# Tuning a nanobody against synaptopodin 2-like protein

The target is synaptopodin 2-like protein from jawed vertebrates, possibly just one domain of it.

Target sequence: MGIGDYVCVTIGGGAPWGFRLQGGKEHKQPLQVTKVRKKSKACRAGLCEGDELISINSKPCSELTHSEAMQLIDGSSETLQILIKR

The binder is a 126-residue nanobody, numbered sequentially rather than by an antibody scheme.

Starting sequence: EVQLLESGGGLVQAGDSLRLSCAASGRTSSILAMGWFRQAPGKEREFVAAIIWIVNRKYYADSVKGRFTISRDNAKNTVYLQMNSLKPEDTAIYYCAALVPGGNLKISEAGAYNYWGQGTQVTVSS

Predicted complex (target, then binder):
């Protein structure tokens, strides 16, 4: 068991990225990946169900509602950089 | 393209405190984490502490928990290591390191870090 098991996932190729989230600030729940679609850009980049999102494009997730997080994710044009804790 | 400069090392007695500083310059906006490692003579470099830059999460080696505190000053692009209750076994060269995004990240492993300072000597006498 390692200290600070973080994964920096960089997904290229533009939206759609191929994953779903639950949680957000308004639900007082961490943003977590609930589904990663087979053969998707997210799947190939190594994103896994259950991953907790820590930041989206260098913006901390603790300040984001679910819809704000989705807007950042869907608004990323070429690459999506997310820091997750696994 | 990231440069790191450590300062604050020296010779102290057991029980004393010392504060190390590491100033980052260059393309600092890409830094994901900064950390401190140390290397005693004849030993491998070992993890001391790290901070995840954007979320201010802090991690410590078990040997320093409760004695050392890592912190940052965003305005100066500087990370600090406050070392209290120093022991002779803390004697080492202390290295600052910076981690930029890429792949799977084990913040306690030296191999994950892309940029390193030159090191600053800390010597703790009994």
């Amino acid at each position: 068991m390692g200290i600070g098991d973080y994964v920096c996932v960089t997904i290229g190729g533009g939206a759609p990225w191929g994953f779903r989230l639950q949680g957000g600030k308004e639900h007082k729940q961490p943003l977590q990946v609930t589904k990663v679609r087979k053969k998707s850009k997210a799947c190939r980049a190594g994103l896994c169900e259950g991953d907790e999102l820590i930041s989206i494009n260098s913006k901390p997730c603790s300040e984001l509602t679910h819809s704000e997080a989705m807007q950042l994710i869907d608004g990323s044009s070429e690459t999506l950089q997310i820091l997750i804790k696994r | 393209e990231v440069q790191l400069l450590e300062s604050g090392g020296g010779l102290v007695q057991a029980g004393d405190s010392l504060r190390l500083s590491c100033a980052a310059s260059g393309r600092t906006s890409s830094i994901l984490a900064m950390g401190w490692f140390r290397q005693a003579p004849g030993k491998e470099r070992e993890f001391v502490a790290a901070i995840i830059w954007i979320v201010n999460r802090k991690y410590y080696a078990d040997s320093v928990k409760g004695r050392f505190t890592i912190s940052r000053d965003n305005a100066k692009n500087t990370v600090y290591l406050q070392m209290n209750s120093l022991k002779p076994e803390d004697t080492a060269i202390y290295y600052c390191a910076a981690l930029v995004p890429g792949g799977n990240l084990k913040i306690s492993e030296a191999g994950a870090y892309n940029y390193w300072g030159q090191g600053t000597q800390v010597t703790v006498s009994s």

The site on the target comprises strand residues D5, Y6, V7, C8, I54, S55, Q81 and L83, with loop residues I3, G4, S58 and P60. All structures here are computed, and each change in binding reflects how a model rates the variant's interface, not a measurement. The starting design, which cannot be placed reliably on the target, is the first running best.

## K106→E and S108→T

Do K106→E and S108→T, in the binder's CDR3, tend to improve or spoil binding? They are predicted to spoil it. One reverses a charge and the other adds a methyl group, but neither design has a dependable pose, so contacts cannot explain the loss. The start remains the running best.

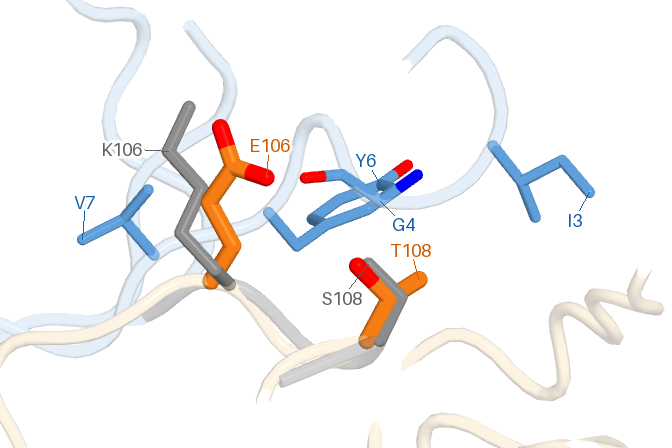
K106→E and S108→T near target I3, G4, Y6 and V7, with the old binder laid onto the new pose, old side chains gray, new ones orange and target residues blue. Each close-up shows one of several predicted models, with close polar atoms joined by dashes; some don't hold up in repeat predictions, and the text doesn't count them.

## L105→I and S108→L

Are L105→I and S108→L, in CDR3, harmful or helpful to the complex? Helpful, the model predicts. A definite pose emerges, with binder I105 resting against target Y6 and hydrogen-bonding to it backbone to backbone, while L108 grazes target I3. Isoleucine favors extended strands and may suit this pairing, though neither substitution can take the credit alone. Both are carried forward.

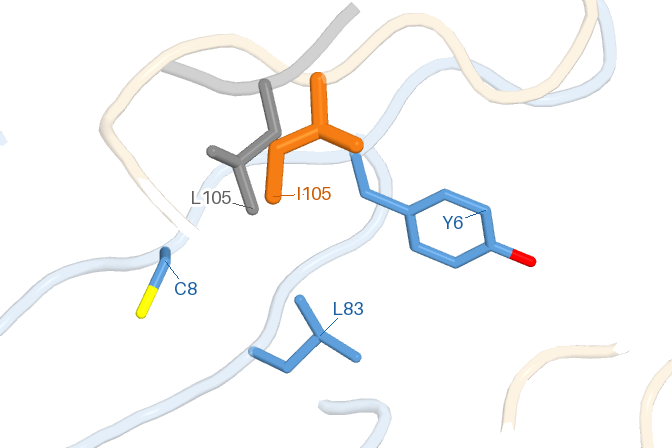
L105→I beside target Y6, C8 and L83.

## R57→W and I105→F

Does a candidate with R57→W in CDR2 and I105→F in CDR3 bind more tightly than the running best? No, predicted binding is weaker. Binder R57 and I105 both hydrogen-bond to target Y6 in the running best, whereas this candidate has no reliable placement. The new rings may crowd that tyrosine, and both are dropped.

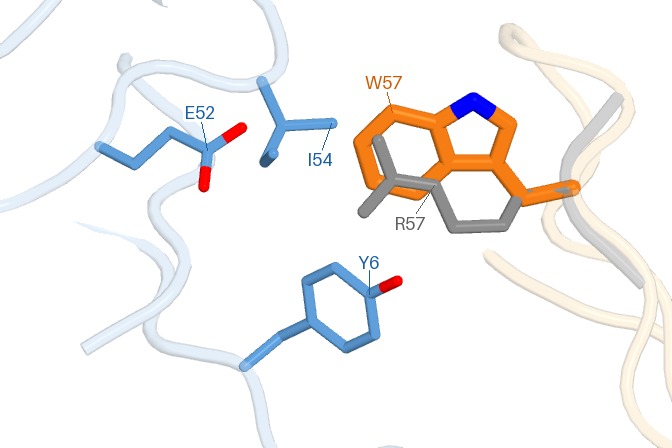
R57→W, overlaid on the earlier pose, near target Y6, E52 and I54.

## I54→F

What is the likely effect of I54→F in the binder's CDR2? Likely no real change in binding. The isoleucine lies against target S58, and phenylalanine reaches P60 as well. There seems to be room for a ring but little reward for it, so isoleucine stays.

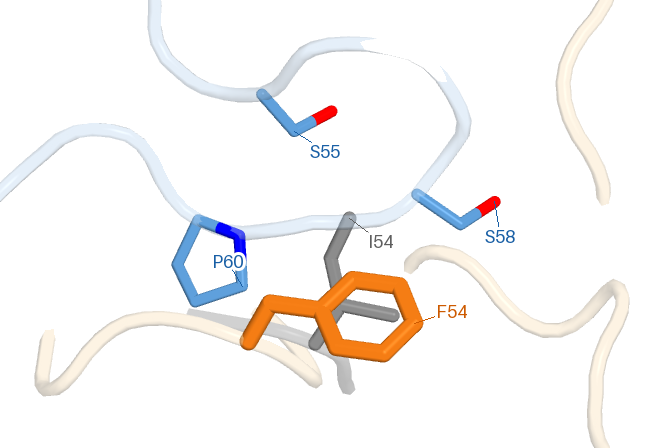
I54→F beside target S55, S58 and P60.

## I54→N and L108→Y

Would I54→N in CDR2 and L108→Y in CDR3 improve binding or spoil it? They are expected to spoil it badly. The old side chains touch target S58 and, lightly, I3, but the candidate's position is uncertain. Lost nonpolar contact at binder 54 or added bulk at 108 could be responsible. Neither is kept.

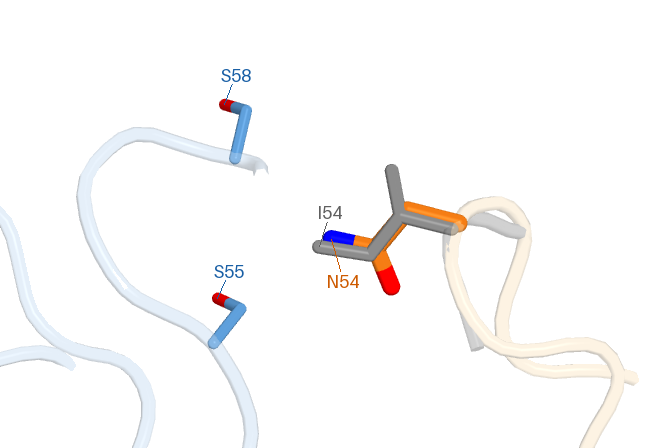
I54→N, overlaid on the earlier pose, near target S55 and S58.

## R57→M

Is R57→M, in CDR2, harmful or helpful? Very harmful, by prediction. Binder R57 hydrogen-bonds to target Y6, and with methionine the model no longer settles on a pose. Methionine is also long and flexible, so arginine's charged, hydrogen-bonding tip is probably what matters. Arginine stays.

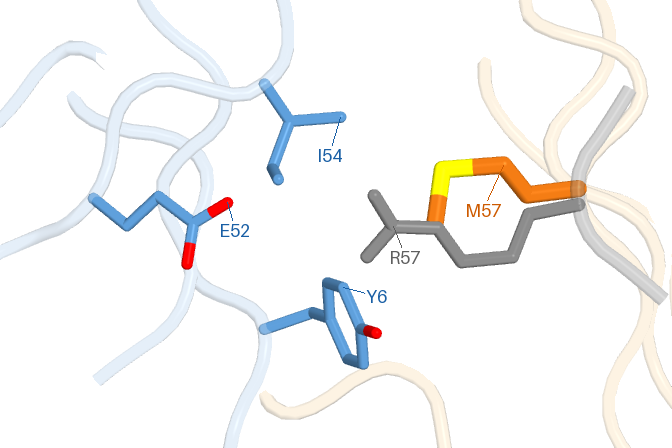
R57→M near target Y6, E52 and I54.

## G103→I and L108→R

With G103→I and L108→R in CDR3, does the binder hold more tightly than the running best? No, modelled binding is far weaker. Binder G103 makes a backbone hydrogen bond with target C8 and L108 brushes I3, but the candidate cannot be placed with confidence. Isoleucine may distort the loop, or a charge may be unwelcome beside I3. Both are discarded.

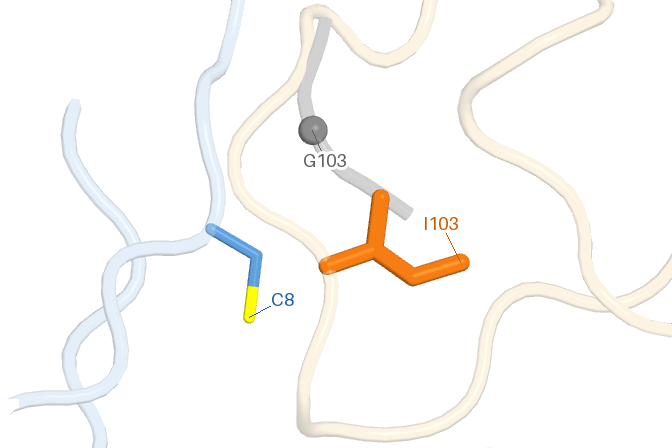
G103→I beside target C8.

## G103→P and I107→L

What are G103→P and I107→L, in CDR3, likely to do? They bring a predicted gain in binding. Proline, which has no backbone NH, only skims target Y6, V7 and C8, and the backbone bond to C8 passes to binder G102. L107 keeps the backbone bond and contact with target G4 and also reaches Y6. Binder R57 gains a salt bridge with target E52.

Proline may steady the loop and leucine may fit better, but their contributions cannot be separated. Both join the running best.

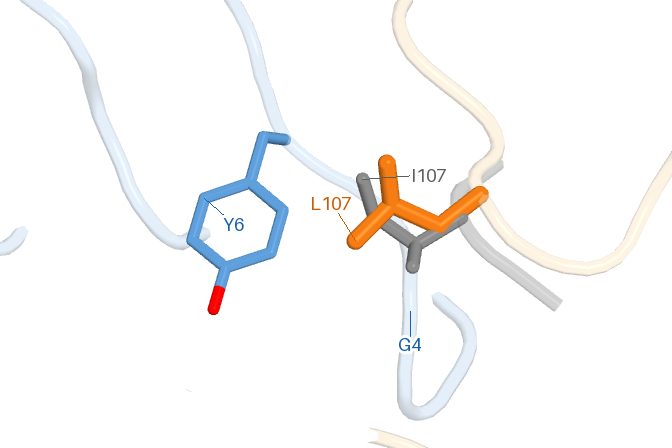
I107→L beside target G4 and Y6.

## I105→N and L107→N

Do I105→N and L107→N, in CDR3, tend to strengthen or spoil binding? They spoil it severely in the prediction. Binder I105 lies against target Y6 and C8, and L107 against G4 and Y6, but the asparagines leave no trustworthy pose. They could in principle make the same backbone bonds, which suggests that nonpolar cover around Y6 matters too. The running best stands.

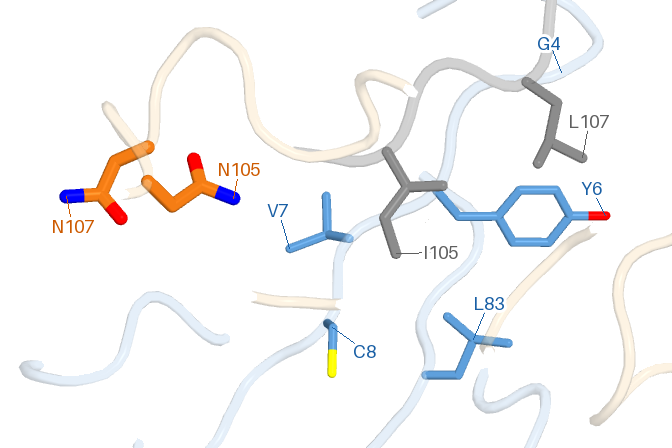
I105→N and L107→N, overlaid on the earlier pose, near target G4, Y6, C8 and L83.

## G102→N and I105→V

Do G102→N and I105→V, in CDR3, harm the complex or help it? They are computed to harm it greatly. Binder G102 bonds to the backbone of target C8, and I105 covers Y6 and C8, whereas the candidate has no settled position. Valine offers less nonpolar surface and asparagine restricts the backbone more than glycine does, so either could contribute. Neither is retained.

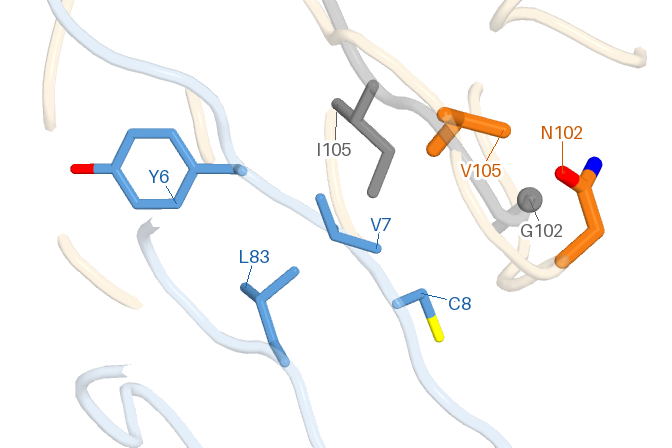
I105→V and G102→N near target Y6, V7, C8 and L83.

## R57→S and Y59→L

Do R57→S and Y59→L, in CDR2, give tighter binding than the running best? No, it is expected to be much weaker. Both original residues hydrogen-bond to target Y6; R57 also pairs with E52, and Y59 lies across I3, G4 and Y6. The candidate has no dependable pose, plausibly because serine is short and uncharged and leucine lacks the ring and hydroxyl. Both are dropped.

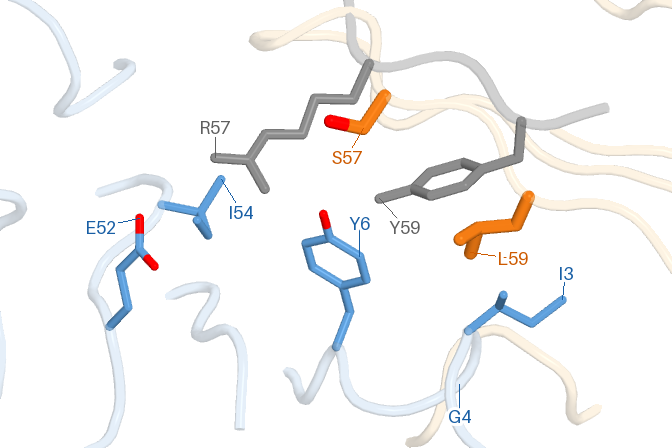
Y59→L and R57→S near target I3, G4, Y6, E52 and I54.

## V55→W and Y59→T

What effect is expected from V55→W and Y59→T in CDR2? A large predicted loss in binding. Binder V55 nestles against target I54 and P60, while Y59 covers I3, G4 and Y6. The candidate's placement is unresolved: tryptophan may be too big for its spot, or threonine too small to replace tyrosine. The running best is unchanged.

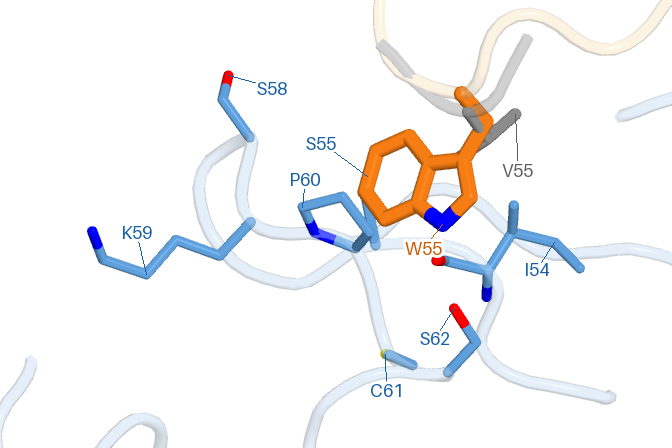
V55→W, overlaid on the earlier pose, near target I54, S55, S58, P60 and S62.

## K106→R and L107→Y

Would K106→R and L107→Y, in CDR3, improve or spoil binding? The model has them spoiling it badly. Binder K106 forms a salt bridge with target D5, and L107 fits against G4 and Y6, but the candidate cannot be positioned reliably. Since arginine keeps the charge, tyrosine's bulk is a tempting but unproven explanation. Neither is kept.

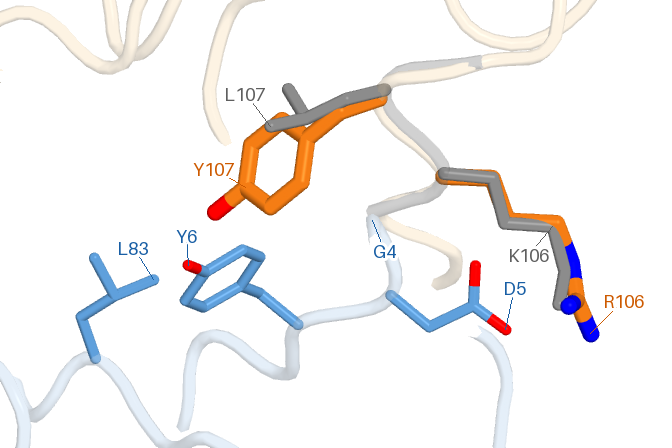
L107→Y and K106→R, overlaid on the earlier pose, near target G4, D5, Y6 and L83.

## W53→L

Is W53→L, in CDR2, harmful or helpful to the complex? It is predicted to be helpful. Neither side chain touches the target consistently, and binder R57 even loses its salt bridge with target E52. The contacts do not explain the gain, which may be an indirect effect on loop shape. L53 is carried forward.

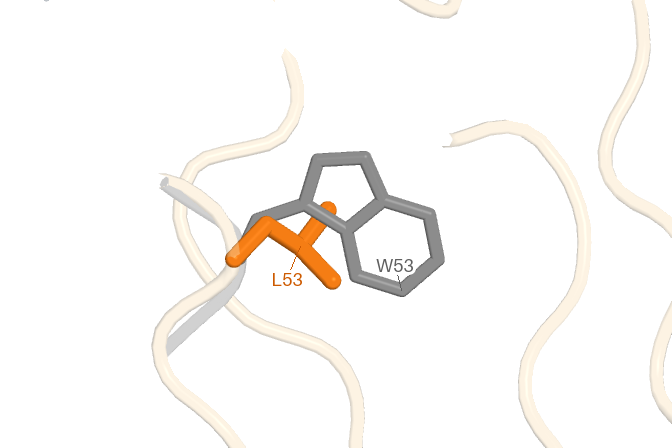
W53→L, with no target residue close enough to be drawn.

## I54→L and G102→I

Does the binder with I54→L in CDR2 and G102→I in CDR3 bind more tightly than the running best? No, computed binding is far weaker. Binder I54 meets target S58 and G102 bonds to the backbone of C8, but the candidate finds no convincing pose. Position 54 tolerates phenylalanine in an earlier design, which casts some suspicion on G102→I without isolating it. Both are set aside.

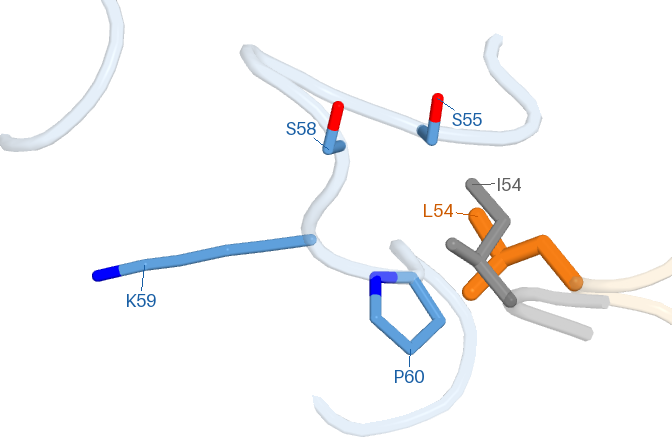
I54→L near target S55, S58, K59 and P60.

## L107→M and L108→I

What is the likely effect of L107→M and L108→I in CDR3? Likely a large loss in modelled binding. Yet M107 preserves the backbone bond to target G4 and the contact with G4 and Y6, and I108 still grazes I3, losing only a faint touch on G4. Such small differences do not account for the drop. Both leucines stay.

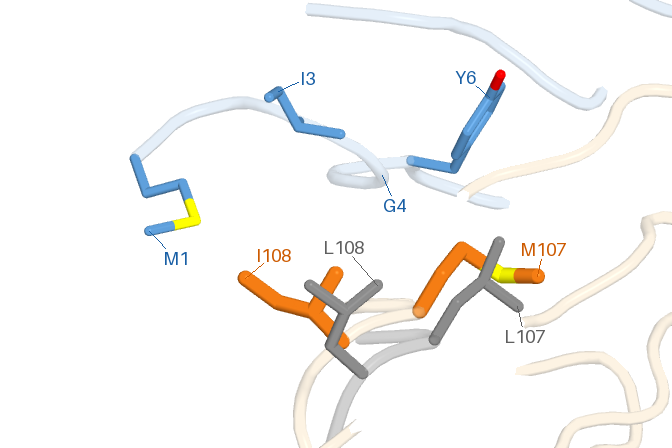
L107→M and L108→I near target M1, I3, G4 and Y6.

## G102→R

Does G102→R, in CDR3, tend to improve or spoil binding? It is predicted to spoil it sharply. Binder G102 supplies the backbone bond to target C8, and with arginine the pose becomes uncertain. In this running best, the loop may need glycine's flexibility or small size to make that bond. The substitution is not adopted here.

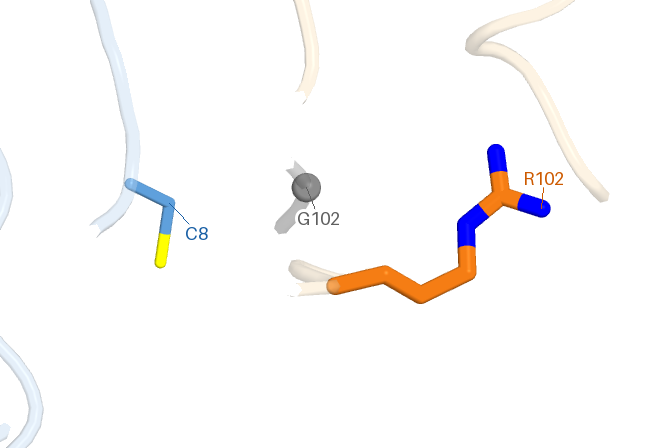
G102→R beside target C8.

## I52→L and G102→R

Are I52→L in CDR2 and G102→R in CDR3 harmful or helpful together? Helpful, according to the prediction. Binder L52 keeps isoleucine's contact with target Y6 and extends to L83. R102 only brushes target C8, whose backbone bond passes to binder P103, and binder V55 loses contact with target P60.

This candidate differs from the previous one only by I52→L, so leucine makes the difference when R102 is present, perhaps by anchoring CDR2 while CDR3 adjusts. Whether it would help without R102 is untested. Both are kept.

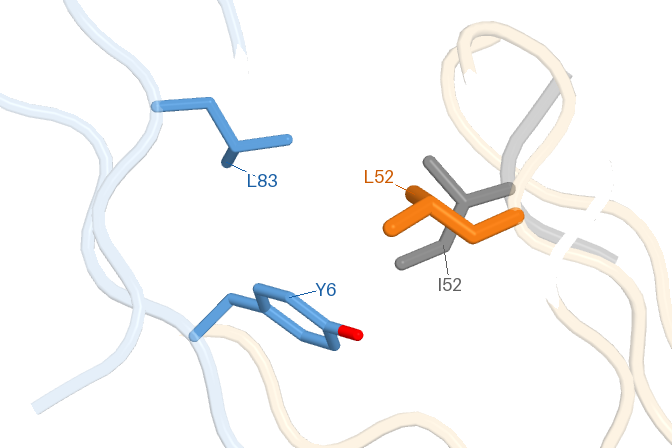
I52→L beside target Y6 and L83.

## The resulting design

The best design overall carries I52→L, W53→L, G102→R, G103→P, L105→I, I107→L and S108→L. Its predicted binding is far better than the start's, and its interface is modelled with confidence.

Final sequence: EVQLLESGGGLVQAGDSLRLSCAASGRTSSILAMGWFRQAPGKEREFVAAILLIVNRKYYADSVKGRFTISRDNAKNTVYLQMNSLKPEDTAIYYCAALVPRPNIKLLEAGAYNYWGQGTQVTVSS

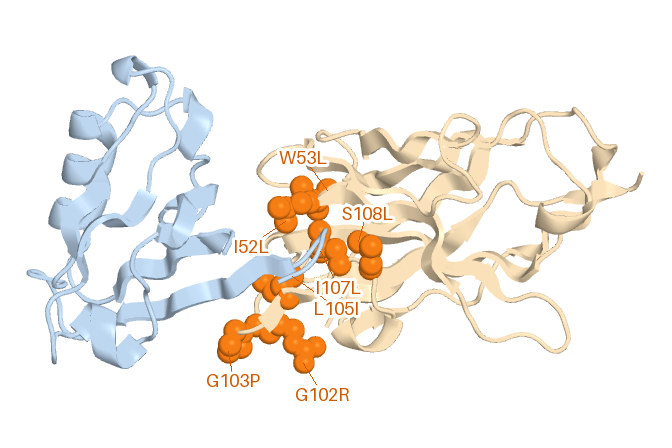
The whole final complex, with the target pale blue, the binder pale orange and side chains that differ from the start shown as orange spheres.

## What this target wants

The predictions favor a CDR3 that runs along the target's strand, with backbone bonds from binder P103 to target C8, I105 to Y6 and L107 to G4. Between the latter two, binder K106 supplies a positive charge for target D5.

Target Y6 is the hub. The favored binder surrounds it with medium-sized aliphatic side chains, L52, I105 and L107, and hydrogen-bonds to it through R57 and Y59, whose ring also covers target I3 and G4. Nonpolar contacts complete the interface: binder L32 in CDR1 and L52 meet target L83, binder V55 meets target I54, and binder I54 meets target S58 and P60.

The predictions argue most directly against giving up R57. Replacing Y59, putting polar or aromatic residues at binder 105 or 107, and even making conservative swaps there also fare poorly, though all are seen only in pairs. Finally, they favor judging substitutions in context: replacing G102 accompanies a large predicted loss in every candidate except the one that also carries L52.